The target is an Fe2+ or Zn2+ uptake regulation protein from Kerstersia, and its sequence here may represent only one domain. The site combines an exposed strand, neighbouring helices and loops, with hydrophobic side chains set among many arginines.

Target sequence: MYTEDLTVADVPHESGLTARTKARARTVRQDEPALSRLRDLRLRPTMARIAILQTMEAVAPEPLAAEEVLRHLLLRNVRTGLASVYRILRELEERGIVRREYRPSRNGAKTLHRLVQQHIDRQQDRLMCVECGGTVTLDAPGLRDQLLRLADAQGLSLAGGPLIIQTVCASCSL

Starting design, a 73-residue minibinder: FDGIYYLIEEEFGNMILFELIKSEPSEDSTTLYLENEDDDGDLGYAIVKEYRDSNGEIEYDVISLELSSEYLQ

The two are predicted to dock like this:
């Protein structure tokens, strides 16, 4: 019987008396945002999936290369490899919460990955006059979703950032 | 995936996510039976004792830890 946990301040657990005494456990909160996302996406939680989501949320809206994602995971002691990071990023992209972005580099195009932040992107959507540069806020519920579906049907994905629709204003069309 | 999850940092520092399979409460602690499934479908197991310390804070002792093959080197 081990009664010292309730009445004695000197707890022997610090001495490492069992085979796994240096392992440490803690609970994961049921409302952890990464868990909630995985549940909504119907993906089994794994440490790698949780850590990738947490990393991308922490740096959002900044995009990351897969190698940068891996570096963040390794710094957090998440044992994984680049192949797993690519696979998880693809899983998240297929479910619409991660978007690829291509950036030129000396060795060709560099693929970056970001969380989709449709709320922020929609706030900066605009119509722009190509003649004078004037802009008007574009408020079109559902348009971005329709564009995503159309692009996906062609094997494409939308690039990140606000939608900018080119127009000619009435003054310039005269 | 409504499960209850625990993080275990094993002795080499690797962070591993385990799912609660069952618990067995006693008068002053609860024994938690945990399971991890790696990407290859191999299972790991942990037994963890949950109890309250003298400050009333919840503490965890890892009683046993059996890692899946993904974590063996």
């Amino acid at each position: 019987m081990y009664t010292e946990d309730l009445t004695v301040a000197d707890v022997p657990h610090e001495s490492g008396l069992t085979a796994r005494t240096k392992a440490r456990a803690r609970t994961v909160r049921q409302d952890e945002p990464a868990l909630s996302r995985l549940r909504d996406l119907r993906l089994r939680p794994t440490m790698a999936r949780i850590a990738i989501l947490q990393t991308m949320e922490a740096v959002a809206p900044e995009p990351l290369a897969a190698e940068e994602v891996l570096r963040h995971l390794l710094l957090r002691n998440v044992r994984t490899g680049l192949a797993s990071v690519y696979r998880i990023l693809r899983e998240l992209e297929e479910r619409g919460i991660v978007r690829r972005e291509y950036r030129p580099s000396r060795n060709g195009a560099k693929t970056l990955h970001r969380l989709v932040q449709q709320h922020i992107d929609r706030q900066q959507d605009r119509l722009m006059c190509v003649e004078c540069g004037g802009t008007v806020t574009l408020d079109a519920p559902g348009l971005r979703d329709q564009l995503l579906r159309l692009a996906d049907a062609q094997g494409l994905s939308l690039a990140g950032g606000p939608l900018i629709i080119q127009t000619v204003c009435a003054s310039c069309s005269l | 995936f409504d499960g209850i999850y625990y993080l275990i940092e094993e002795e080499f520092g690797n962070m591993i996510l385990f799912e609660l399979i069952k618990s067995e409460p006693s008068e002053d602690s609860t024994t938690l039976y945990l399971e991890n499934e790696d990407d290859d479908g191999d299972l790991g197991y942990a037994i963890v004792k949950e109890y309250r310390d003298s400050n009333g804070e919840i503490e965890y002792d890892v009683i046993s830890l059996e890692l899946s093959s993904e974590y063996l080197q």

All the structures and binding outcomes that follow come from computation, and none from experiment.

At the start, the binder's first strand pairs with the target's strand, making backbone hydrogen bonds to Arg24, Arg26 and Val28. Its second strand lies against the target's Pro45, Thr46, Met47, Ile50 and Asn77. Each step mutates the binder and is compared with the baseline, the best design up to that point.

The first step is Tyr6→Phe, in the first strand, where tyrosine rests against the target's Arg26 and Thr27. The mutant is expected to be a stronger binder and becomes the baseline. Phenylalanine keeps both contacts, so the ring appears sufficient without its hydroxyl. Elsewhere, the binder's Asp39 gains a hydrogen bond to the target's Ser84, and its Tyr60 trades Arg26 for Thr27. Shedding a polar group may ease packing, though the contacts do not establish this.

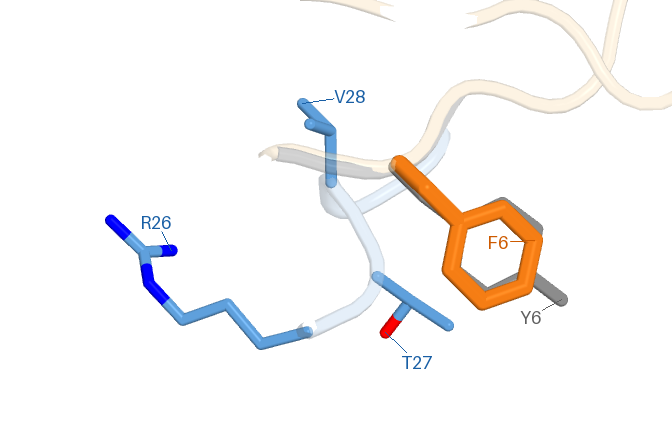
Tyr6→Phe beside the target's Arg26, Thr27 and Val28, with the old side chain in gray, the new one in orange and target residues in blue. Dashes in these pictures mark polar contacts in a single prediction; a bond that most other predictions lack is treated as absent in the text.

Leu72→Phe changes a residue in the C-terminal tail that only grazes the target's Arg79. It scores about level with the baseline and is not kept. The ring is just as peripheral as the leucine, so its extra surface probably goes unused.

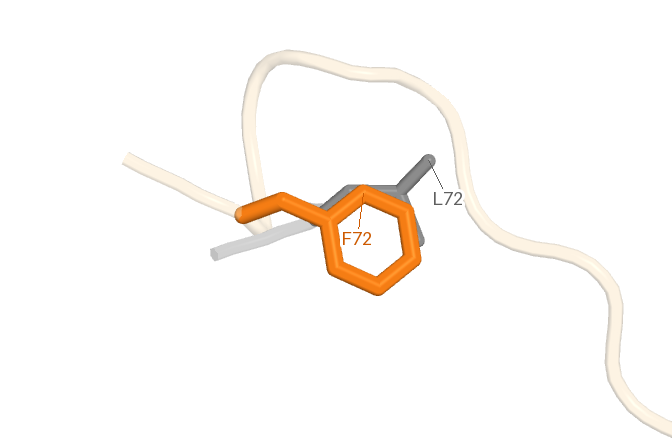
Leu72→Phe, with no target residue near enough to be drawn.

Leu7→Ile alters a first-strand residue that pairs with the backbone of the target's Arg26 and, in the current baseline, packs against Arg26 and Met47. This design scores above the baseline and replaces it. Isoleucine preserves those interactions and also reaches Val28. Its β-branched side chain generally suits strands and may fit this hydrophobic patch a little better.

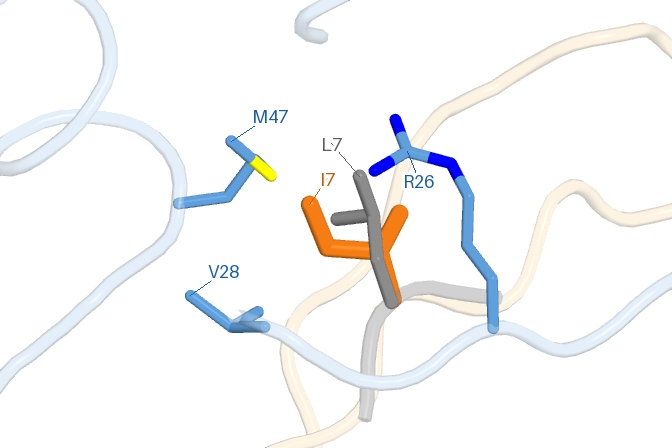
Leu7→Ile with the target's Arg26, Val28 and Met47.

Met15→Asn + Ile16→Trp changes adjacent residues in the second strand. Met15 packs against the target's Met47 and Asn77 and shares a backbone hydrogen bond with Asn77, while Ile16 just brushes Met47. The double mutant is expected to be a much weaker binder and is discarded. Asn15 retains the backbone bond and adds a hydrogen bond to the backbone of Arg76, but loses the packing. Trp16 lies against Arg79.

The binder also shifts: its Glu9 and Glu11 find new contacts with Arg26 and Lys22, while Ile7, Ile8 and Tyr60 lose packing along the target's strand. Either the short polar asparagine or the bulky tryptophan could be responsible.

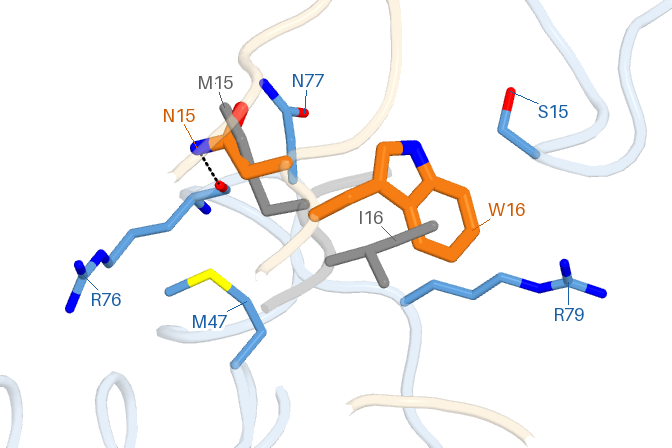
Met15→Asn + Ile16→Trp with the target's Met47, Arg76, Asn77 and Arg79.

Tyr5→Trp enlarges a first-strand residue that pairs with the backbone of the target's Val28 and packs among Val28, Leu35 and Pro45. Predicted binding is essentially unchanged, and tyrosine stays. Tryptophan makes the same contacts, suggesting that the patch has room for a larger ring but little more to offer it.

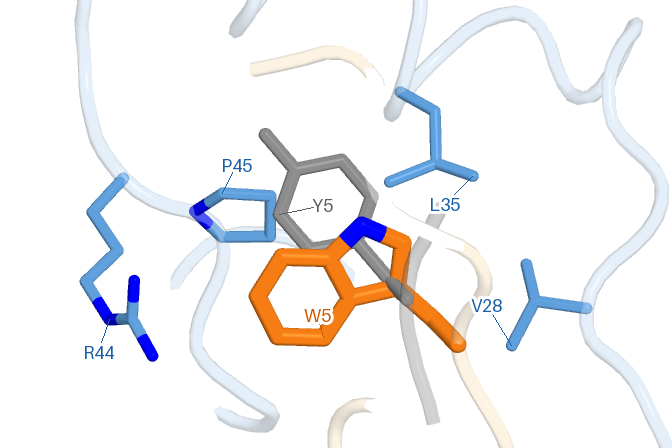
Tyr5→Trp among the target's Val28, Leu35, Arg44 and Pro45.

Ile4→Lys puts a charge on the first strand where isoleucine has only slight contact with the target's Gln30. The design scores on a par with the baseline and is set aside. Lysine merely skims Thr27 and Gln30, so this side chain probably matters little to recognition.

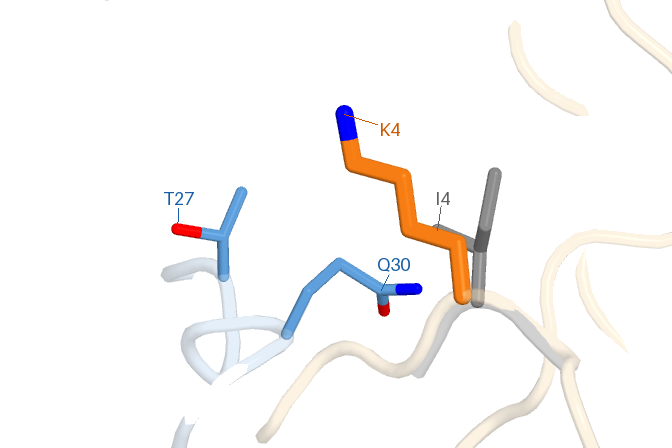
Ile4→Lys near the target's Thr27 and Gln30.

Ser69→Glu falls in the tail, where serine has no persistent contact with the target. It is expected to bind about as well, and the baseline stands. Glutamate finds no lasting partner either, despite the site's many arginines. A salt bridge appears between the binder's Asp2 and the target's Arg39, without evident benefit.

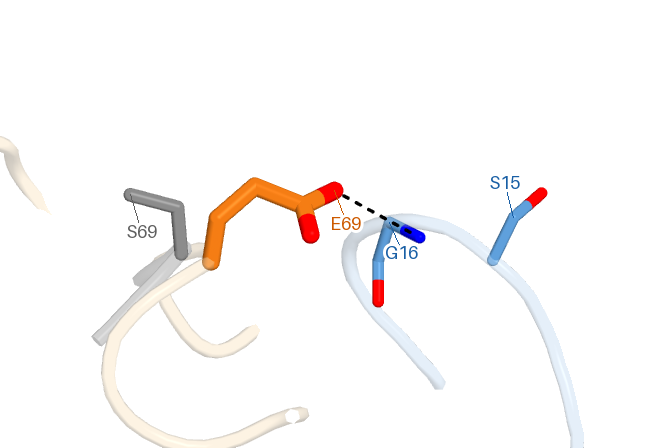
Ser69→Glu near the target's Ser15 and Gly16, with the old binder overlaid on the new pose.

Met15→Gln returns to the second-strand methionine that lies against the target's Met47 and Asn77, this time leaving Ile16 alone. The mutant scores much like the baseline and is not adopted. Glutamine keeps the packing and the backbone bond, and adds a hydrogen bond to Arg26. A polar group is therefore tolerated here, perhaps because glutamine nearly matches methionine in length.

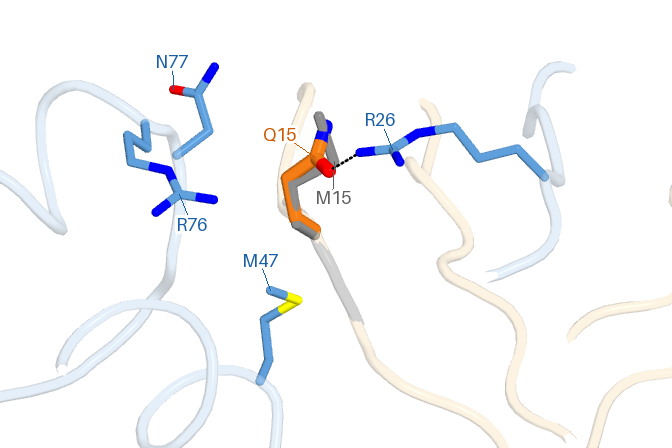
Met15→Gln with the target's Arg26, Met47, Arg76 and Asn77, the old binder being overlaid on the new pose.

Met15→Leu tests a branched hydrocarbon against the same target residues, Met47 and Asn77. Predicted binding holds steady, and methionine remains. Leucine gives up packing on Asn77 but keeps the backbone bond and the contact with Met47. All the tolerated residues here touch Met47, which hints that this contact matters, although asparagine, which lacks it, is never tested alone.

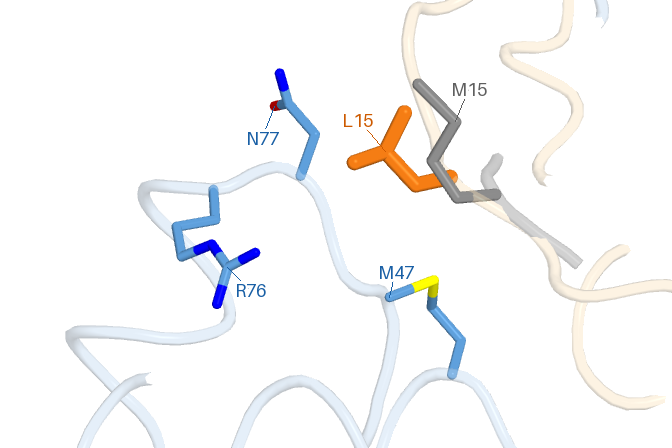
Met15→Leu with the target's Met47, Arg76 and Asn77.

Glu10→Asn + Glu70→Lys replaces acidic residues at the margins: Glu10, in the first strand, grazes the target's Ala23, and Glu70, in the tail, grazes Arg79. The pair is expected to make a stronger binder, and both mutations enter the baseline. Asn10 stays marginal, while Lys70 forms a hydrogen bond to Arg79 through its backbone. The binder's Asp39 now packs against and hydrogen-bonds to Thr46, and its backbone bonds to Arg87.

Making the binder less negative is an unlikely way to attract an arginine-rich site, so a subtle reseating of the loops is a more plausible explanation. Neither mutation can be credited separately.

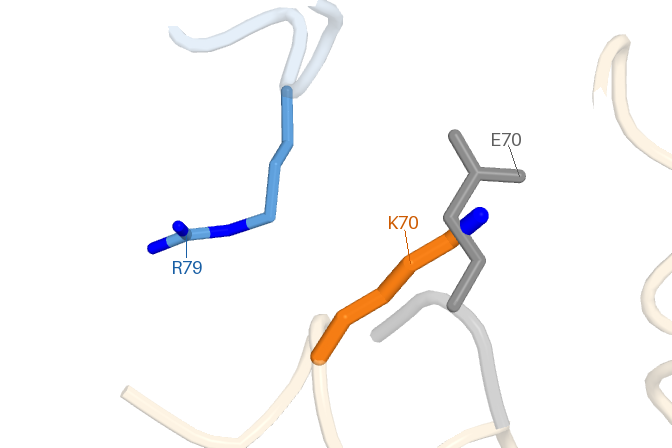
Glu70→Lys beside the target's Arg79, with the old binder overlaid on the new pose.

Glu37→Pro changes a third-strand residue that lies against the target's Arg44 and hydrogen-bonds to it through the binder's backbone. The mutant scores far below the baseline and is dropped. Proline touches Arg44 and Thr46, but the hydrogen bond is gone and the binder moves. Its Phe6 and Ile7 lose their packing on Arg26, and Met15 leaves Met47. New salt bridges from its Glu19 and Glu35 to Arg44, and contact between its Asp38 and Thr46, do not compensate. Proline's constrained backbone probably distorts the strand and unsettles the wider interface.

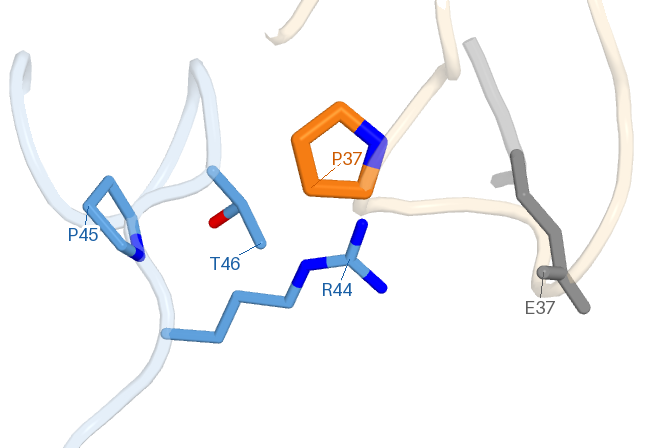
Glu37→Pro with the target's Arg44, Pro45 and Thr46, the old binder being overlaid on the new pose.

Tyr60→Met removes a fifth-strand ring that covers the target's Ala25 and Thr27. The design is expected to be a comparable binder, and tyrosine is retained. Methionine touches Ala25 alone, so the contact with Thr27 seems dispensable.

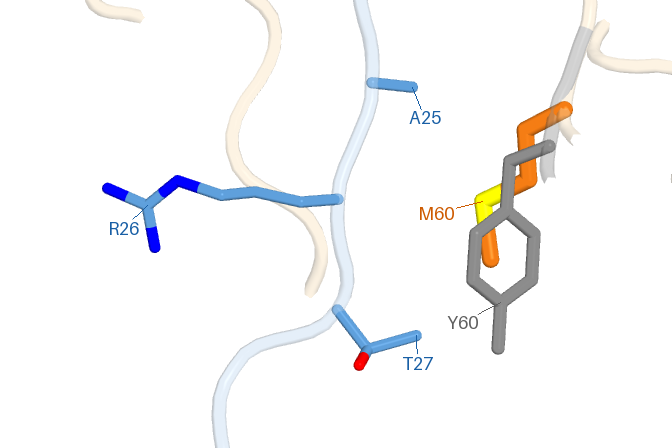
Tyr60→Met beside the target's Ala25, Arg26 and Thr27.

Tyr5→Trp recurs on the updated baseline, with tyrosine still nestled among the target's Val28, Leu35 and Pro45. It again scores about the same and is not kept. Tryptophan reproduces the packing and backbone pairing, supporting the view that extra bulk adds little here.

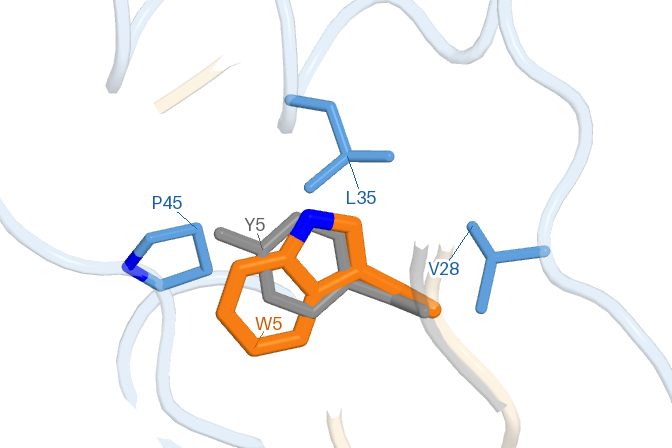
Tyr5→Trp with the target's Val28, Leu35 and Pro45.

Ile7→Leu reverses an earlier mutation, removing the isoleucine that contacts the target's Arg26, Val28 and Met47. The revertant scores close to the baseline, which keeps isoleucine. Leucine loses Val28 but preserves the other contacts and the backbone bond. Isoleucine's earlier advantage may thus be modest or depend on the surrounding sequence. Leucine also touches Val28 in the starting design, so that contact is not a secure explanation.

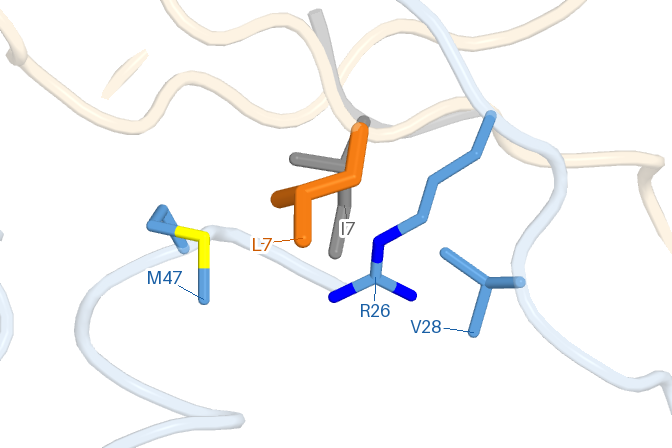
Ile7→Leu with the target's Arg26, Val28 and Met47.

Tyr5→Met places a flexible chain where the ring meets the target's Val28, Leu35 and Pro45. No clear change in binding is predicted, and the baseline stands. Methionine keeps the backbone pairing and the packing on Val28 and Leu35 but loses Pro45, while the backbone of the binder's Gly3 gains a hydrogen bond to Arg39. A sizeable hydrophobic side chain appears to be enough.

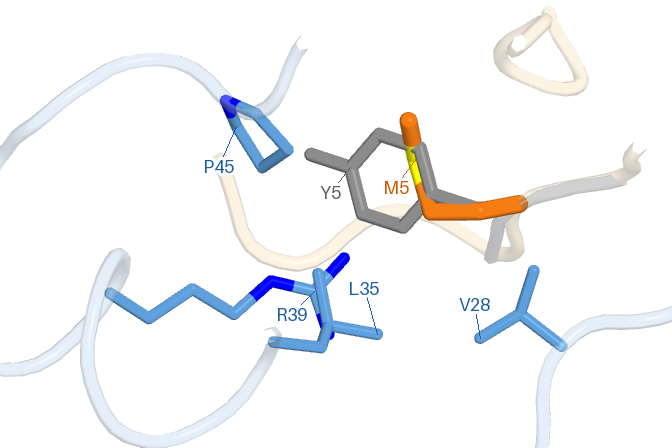
Tyr5→Met with the target's Val28, Leu35, Arg39 and Pro45.

Glu59→Gln neutralizes a fifth-strand residue with no stable target contact. It scores level with the baseline and is not carried forward. Glutamine is equally unengaged, which probably explains why the charge makes little difference.

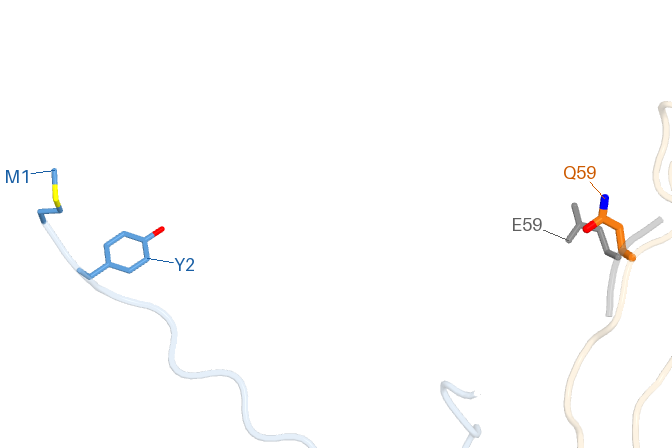
Glu59→Gln with the target's Met1 and Tyr2.

The best design carries Tyr6→Phe + Leu7→Ile + Glu10→Asn + Glu70→Lys. It is expected to be a much stronger binder than the starting design, and its interface is predicted with confidence.

Final sequence: FDGIYFIIENEFGNMILFELIKSEPSEDSTTLYLENEDDDGDLGYAIVKEYRDSNGEIEYDVISLELSSKYLQ

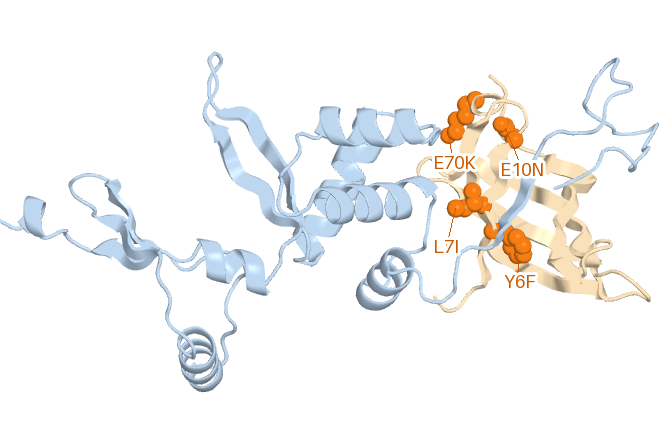
The final complex, with the target in pale blue, the binder in pale orange and side chains that differ from the start as orange spheres.

For this target, the predictions favor a strand whose positions 5, 7 and 9 pair with the backbone of the target's Val28, Arg26 and Arg24. Binder position 5 accepts tyrosine, tryptophan or methionine against Val28 and Leu35. Position 6 does better with phenylalanine than tyrosine, and position 7 suits a branched hydrophobic residue, with an uncertain edge for isoleucine. Position 15 pairs with Asn77 and accepts methionine, leucine or glutamine, all of which reach Met47. The binder's Leu17, never varied, covers Pro45, Thr46, Met47 and Ile50.

Around this core, the favored design meets the target's arginines with both acidic side chains and backbone groups: Asp2 engages Arg39, Glu37 engages Arg44, Asp39 engages Arg49 and Arg87, and Lys70 engages Arg79. Asn10 and Lys70 are supported only as a pair, and the substitutions tried at positions 4, 59, 60, 69 and 72 make little difference. The predictions argue against proline at 37 and against combining asparagine at 15 with tryptophan at 16. In both cases, new polar contacts fail to make up for a shifted binder and lost packing on the target's strand and Met47.